The target is a metalloprotease from Actinomadura, or possibly one domain of it, with this sequence: MRRTGRRTSRGRRTAWGGDGAVKVTVVRSGGFAGIRRRGEADSATDPMLARLAGRVDLSSVPPPGRIPDQFVYEIDIDGRHATVGEAQLSGPLRELVHHVLATGQPGG

Its site spans helices, strands and loops, mixing hydrophobic patches with charged side chains. The binder is a nanobody, numbered sequentially, that starts as: EVQLVESGGGLVQAGGSLRLSCAASGSIVSKDNMGWYRQAPGKQRVVVASIDTLGFPDYSNSVKGRFTISRDNAKNTVYLQMNSLKPEDTAVYYCWLLDKGGVLYWGQGTQVTVSS

A model of the two together, with the target as the first chain:
């Protein structure tokens, strides 16, 4: 069910684009082997993406710790960016990252 | 405190298959990054495959489509299924594990020899 908050065009929007239209990019970098992995997903072709992204608050993500060779995940949700270390990847954020890397396009 | 025990190497003809195993033991409390490097005679160790804490595999270009890395979390074991083997795959294969504290562990290596 779509909902509008108080403005709006066809739906309502928060600062992070909360009407179900969303684009997410995840880049995993670092790691001992040095192999980057990238996923890119768009709610226009990914029916679960808006729900998964809506459960994530990037402003509450702690910065990565100083762990040598740990994977680091760079996450972009509609232009909002966060970086999280592998040790802090949990909860709704882990679920989103896993989904985008598993089902998203590798992109560029 | 972590020990890695590799097995499954040997001699195989070109086009054949081998499955390597790497069993991790010790104080491992979570899924860790694991993978395989190989070292051909006179060469440096190079990446073969890795599997991250989310379970995503990654491969070097030279083995994509022929090798498959997988993990059995109940046994703390990672596998490397090697199909369509070529003489260029001849090397000592090393398992590695990177724990959440950033400490890297290596196995002792297992020889793979692919004859033409």
């Amino acid at each position: 069910m779509r909902r509008t908050g108080r403005r709006t065009s066809r739906g309502r929007r928060t600062a992070w684009g909360g009407d179900g239209a969303v684009k997410v990019t995840v880049v995993r970098s670092g790691g001992f082997a040095g192999i980057r992995r990238r996923g890119e997903a768009d709610s226009a072709t990914d029916p679960m993406l808006a729900r998964l992204a809506g459960r994530v608050d990037l402003s509450s993500v702690p910065p990565p710790g100083r762990i040598p060779d740990q994977f680091v995940y760079e996450i972009d949700i509609d232009g909002r960016h966060a970086t999280v270390g592998e040790a802090q990847l949990s909860g709704p954020l882990r679920e989103l990252v896993h989904h985008v890397l598993a089902t998203g396009q590798p992109g560029g | 405190e972590v020990q890695l025990v590799e097995s499954g190497g040997g001699l195989v003809q070109a086009g054949g298959s081998l499955r390597l195993s790497c069993a991790a033991s010790g104080s491992i409390v979570s899924k860790d990054n694991m993978g395989w490097y190989r070292q051909a005679p006179g060469k440096q160790r190079v990446v073969v495959a890795s599997i991250d804490t989310l379970g995503f595999p990654d491969y070097s270009n030279s083995v994509k489509g022929r090798f498959t890395i997988s993990r059995d979390n109940a046994k703390n074991t990672v596998y490397l299924q090697m199909n369509s083997l070529k003489p260029e795959d001849t090397a000592v294969y090393y398992c590695w594990l990177l724990d959440k504290g950033g400490v890297l562990y290596w196995g002792q290596g297992t020889q793979v020899t692919v004859s033409s």

Initially, the binder's CDR2 sets Asp52 and Asp58 against target arginines, and Leu54 and Phe56 against a helix. Its framework and CDR3 surround the target's Phe32. All structures and outcomes here are computed rather than measured, and real binding may differ. Each variant is compared with the parent, the best design up to that point.

P57I + G102R is predicted to help binding greatly. In CDR3, Arg102 rests on the target's Ile67, which glycine only grazed, while CDR2's Ile57 keeps proline's backbone hydrogen bond to target Arg37. Binder Asp52 gains a hydrogen bond to target Tyr73, and binder Val47 and Leu98 add packing, suggesting a better-seated interface. Both replacements carry forward.

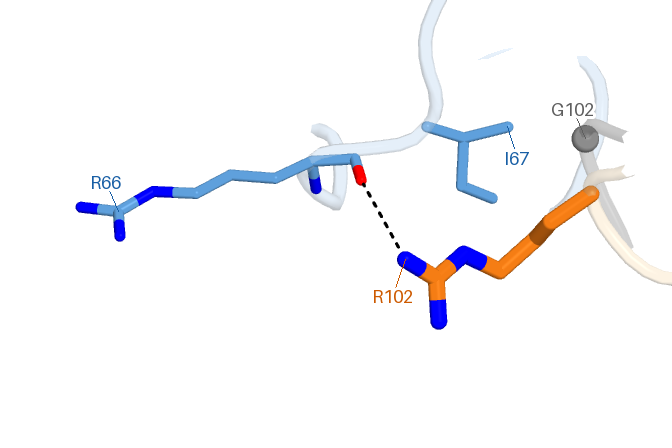
G102R near target Arg66 and Ile67, with the old binder laid onto the new pose, the old side chain gray, the new orange and target residues blue. Only one of the repeated predictions is pictured each time, with dashes for its possible hydrogen bonds; the description keeps to bonds found in a majority of the models.

F56I + W96Y makes the nanobody a better binder in the model. Ile56 covers the same target residues as phenylalanine: Arg37, His98, Leu101 and Ala102. CDR3's Tyr96 keeps tryptophan's contact with target Phe32 but loses Ala33. The contacts do not explain the gain. This becomes the parent.

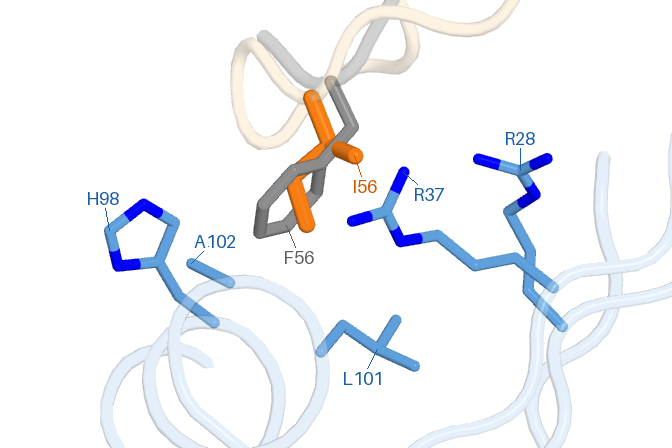
F56I beside target Arg37, His98, Leu101 and Ala102.

With L98I + L104F, predicted affinity falls sharply. Both CDR3 leucines lay against the target's Asp69, and Leu98 also against Gln70. Their replacements pack only on target Phe32, so leaving the neighboring loop uncovered may be the cost. The parent stays.

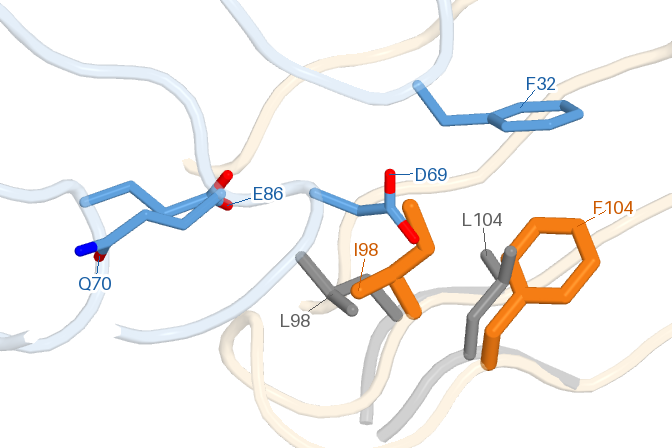
L98I + L104F among target Phe32, Asp69, Gln70 and Glu86.

T53Y + L54D + L104D is expected to bind far less tightly, and the model cannot place it reliably. The parent's Thr53 touches target Glu86, its Leu54 nestles among target Tyr73, Leu89, Arg94, Val97 and His98, and its Leu104 meets target Phe32 and Asp69. Burying carboxylates at these largely hydrophobic contacts is probably costly.

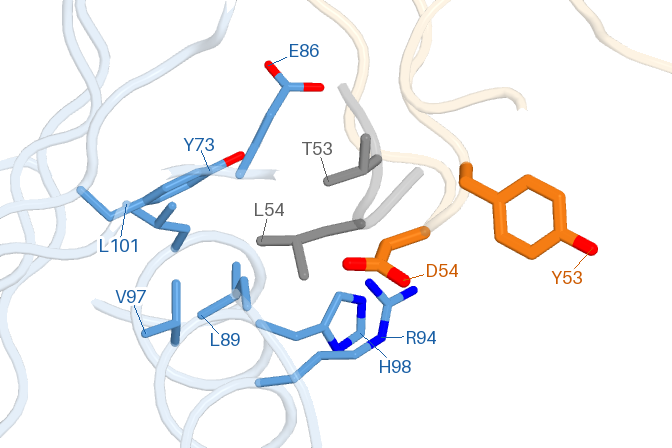
L54D + T53Y, laid onto the parent's pose, near target Tyr73, Glu86, Leu89 and Arg94.

T53S + L54F loosens the predicted hold. Phe54 reaches the same pocket as leucine, but Ser53 loses threonine's backbone hydrogen bond to target Arg94, and binder Asp52 loses its bond to target Tyr73. The larger ring may push CDR2 out of position. Neither replacement is kept.

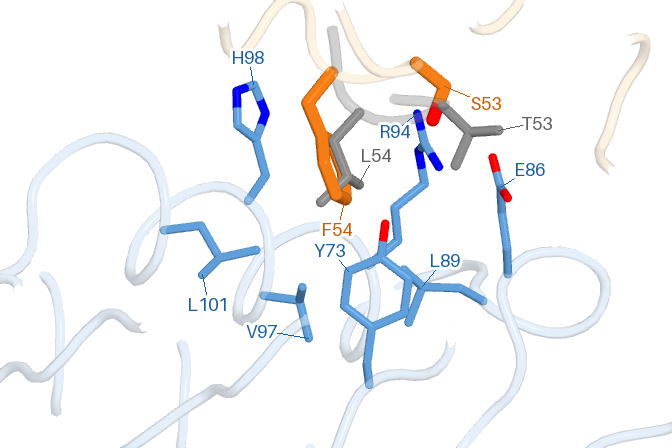
L54F + T53S beside target Tyr73, Glu86, Leu89 and Arg94.

Against N33H + Y59D + G101L, the parent is predicted to be much the better binder. The variant has no dependable pose. In the parent, CDR1's Asn33 packs on target Phe71 and hydrogen-bonds to Glu86, an arrangement histidine may not reproduce. Binder Tyr59 and Gly101 only brush the target, but their replacements could also contribute.

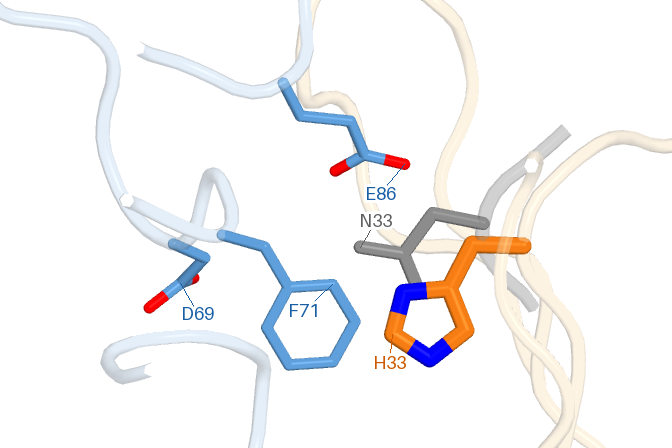
N33H near target Asp69, Phe71 and Glu86.

N33L + S50L + L104V seems, in the model, to hurt binding badly, leaving the pose uncertain. Leucine cannot make the side-chain hydrogen bond that asparagine offers target Glu86. The other replacements add bulk where CDR2's Ser50 skims target Ala33 and Ile35, and shorten a side chain lying on target Phe32.

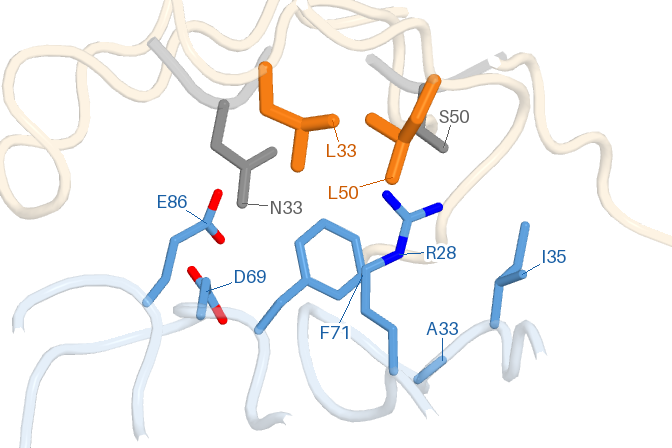
N33L + S50L among target Ala33, Ile35, Phe71 and Glu86.

I28D + S50V + Y96W gives a better predicted binder. Val50 packs against target Ala33 and Phe71, where serine made only glancing contact, and the restored Trp96 regains target Ala33 alongside Phe32. Binder position 28 has no lasting contact either way. Fuller hydrophobic packing plausibly explains the gain, and all three carry forward.

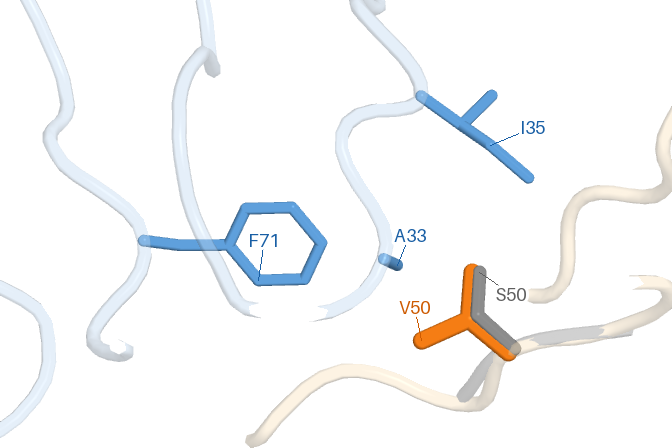
S50V beside target Ala33, Ile35 and Phe71.

When G101L + R102I goes in, computed affinity drops steeply. Ile102 extends arginine's contact with target Ile67 to Asp69, Gln70 and Glu86, but binder Leu101 loses even glycine's light contacts. Packing also disappears at binder Asn33, Val47 and Asp52, so a local gain may unsettle the wider interface. The parent stays.

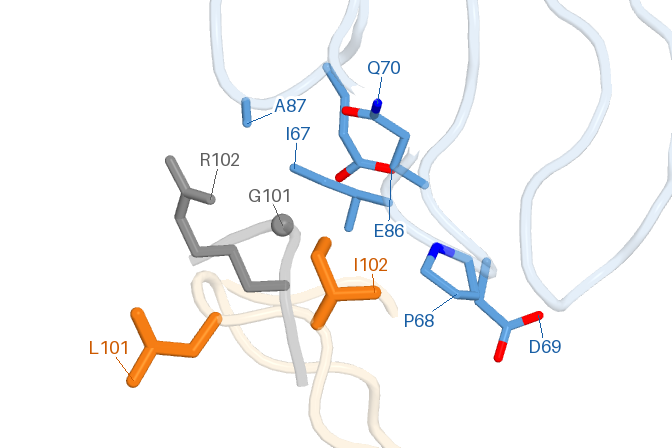
R102I + G101L near target Ile67, Asp69, Gln70 and Glu86.

N33H + G101K is predicted to bind far less tightly, with no trustworthy pose. Asn33's bond to target Glu86 is again at stake. Lysine might seem suited to that acidic neighborhood, but CDR3 may need glycine's small size or flexibility.

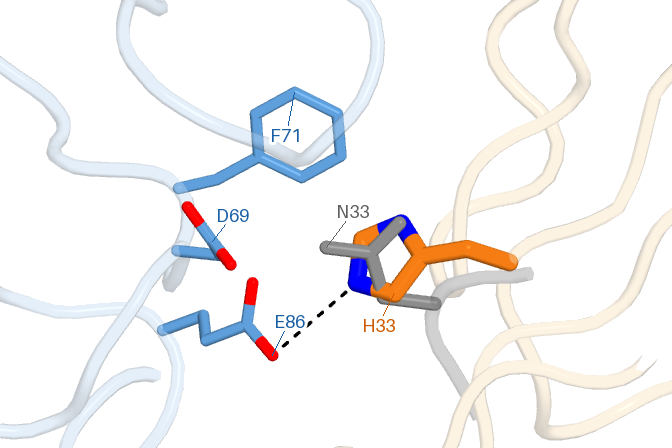
N33H with target Asp69, Phe71 and Glu86.

D52E + D58T + L98Y makes the modelled hold much looser, and the binder's placement unclear. Both parent aspartates form salt bridges with target Arg28, and Asp58 also with Arg37. Glutamate keeps the charge but lengthens the reach, while threonine removes the charge. Tyrosine may also crowd target Asp69 and Gln70, where leucine sat.

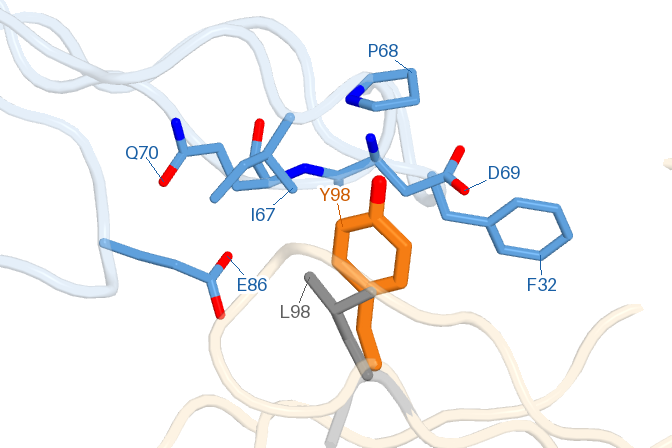
L98Y, laid onto the parent's pose, near target Phe32, Asp69 and Gln70.

The parent is expected to far outperform D52Y + L104I, which finds no reliable pose. The binder's Asp52 fits among target Arg28, Phe71 and Tyr73, and a bulky, neutral tyrosine cannot supply its salt bridge. That seems a likelier cause than isoleucine replacing leucine against target Phe32, though the two are not separated.

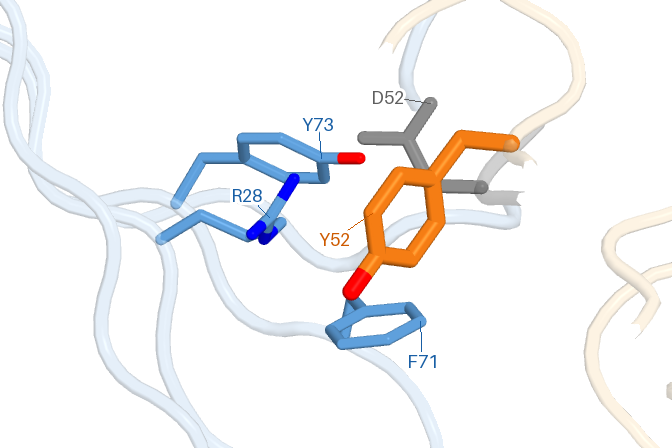
D52Y among target Arg28, Phe71 and Tyr73.

I56V + G101Y is predicted to hurt binding severely, and its pose is unresolved. Valine offers less surface than isoleucine to target Arg37, His98, Leu101 and Ala102, while tyrosine puts a large ring where the binder's glycine skirted the target. Either could be responsible.

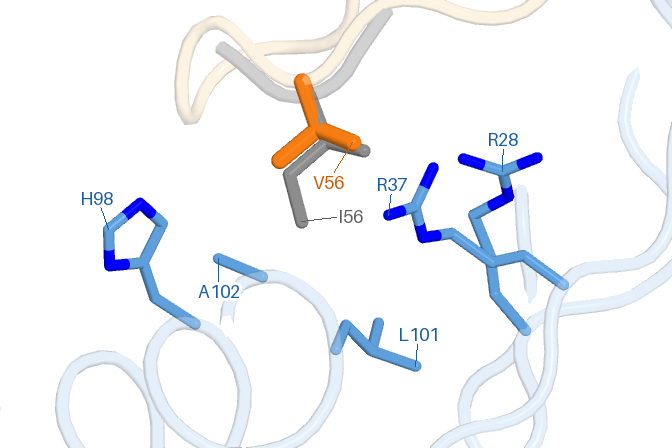
I56V, laid onto the parent's pose, near target Arg37, His98, Leu101 and Ala102.

L54I + G101Y + R102D yields a much poorer binder in the model. Ile54 loses leucine's contact with target Tyr73, and Tyr101 finds no stable partner. Asp102 keeps target Ile67 and hydrogen-bonds to the backbone of Asp69, but brings two negative charges together. New backbone bonds from binder Tyr37 and Lys100 apparently do not compensate, and packing by binder Asn33 and Asp52 thins.

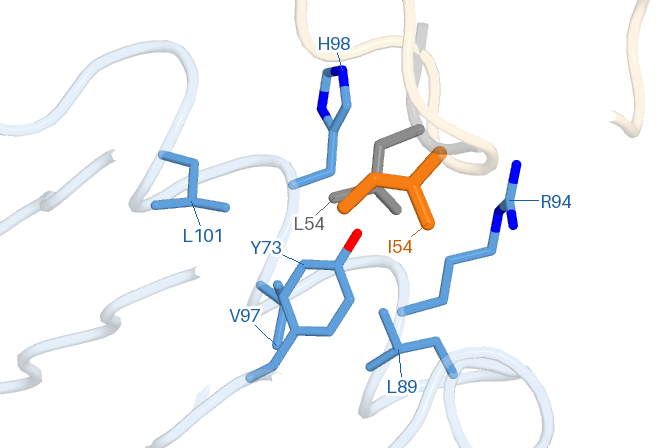
L54I beside target Tyr73, Leu89, Arg94, Val97 and His98.

With I56T + Y59W, expected affinity falls a long way, and no pose is convincing. Threonine brings a smaller, polar side chain to the target's Leu101 and Ala102, probably weakening hydrophobic packing. Tryptophan also adds bulk where the binder's Tyr59 just reaches target Ile35.

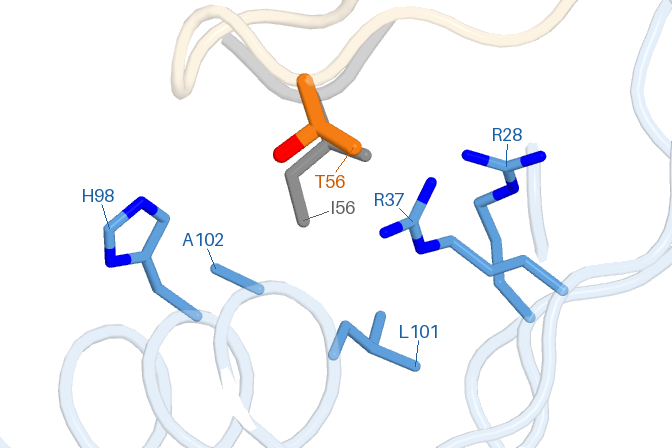
I56T, laid onto the parent's pose, near target Arg37, His98, Leu101 and Ala102.

M34L + T53S is predicted to bind about as tightly as the parent, which is retained. CDR1 position 34 has no steady contact before or after. Ser53 gives up packing on target Glu86 but keeps the backbone bond to Arg94. This tolerance suggests that L54F drove the earlier loss with T53S + L54F.

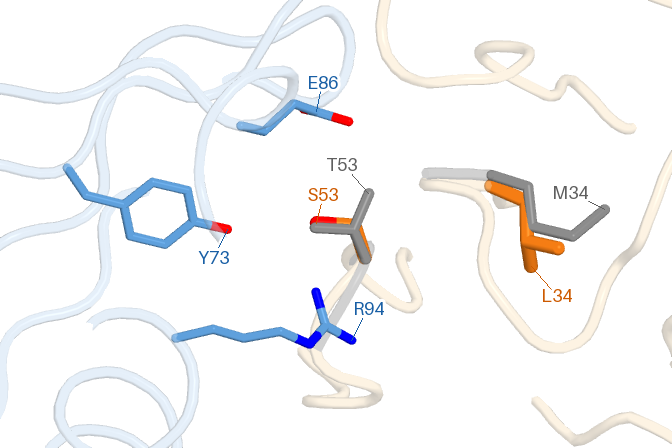
T53S + M34L with target Tyr73, Glu86 and Arg94.

The best design overall carries I28D + S50V + F56I + P57I + G102R. It has a confidently modelled interface and is predicted to bind far better than the start: EVQLVESGGGLVQAGGSLRLSCAASGSDVSKDNMGWYRQAPGKQRVVVAVIDTLGIIDYSNSVKGRFTISRDNAKNTVYLQMNSLKPEDTAVYYCWLLDKGRVLYWGQGTQVTVSS

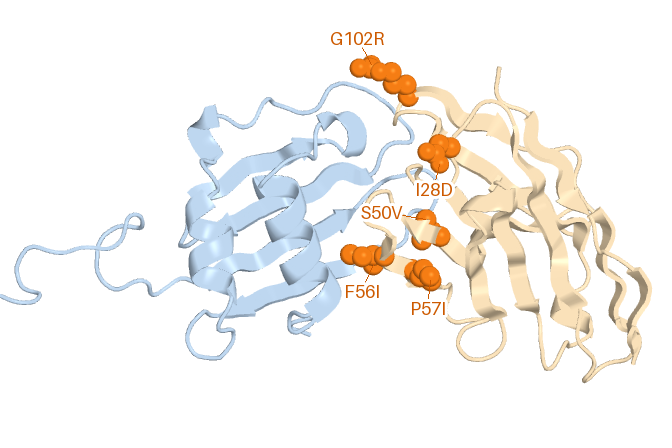
The final complex, target pale blue and binder pale orange, with side chains that differ from the start as orange spheres.

The predictions favor a binder whose CDR2 combines precisely placed charge with aliphatic packing. Asp52 and Asp58 pair with the target's arginines, Leu54 fills the pocket by target Tyr73 and Leu89, Ile56 lies on the helix, and Val50 covers target Ala33 and Phe71. Binder position 53 appears to accept threonine or serine. Binder Asn33 supplies a hydrogen bond to target Glu86, while binder Tyr37, Val47, Trp96 and Leu104 enclose target Phe32. In CDR3, Leu98 and Arg102 cover the target loop from Ile67 to Gln70.

The predictions disfavor replacing the binder's Asn33, Asp52, Leu54, Leu98, Gly101 or Leu104, shrinking Ile56, or placing an acid beside target Asp69. Every variant changes several positions, so these preferences are inferences, and extra contacts in one place are no guarantee of a better design.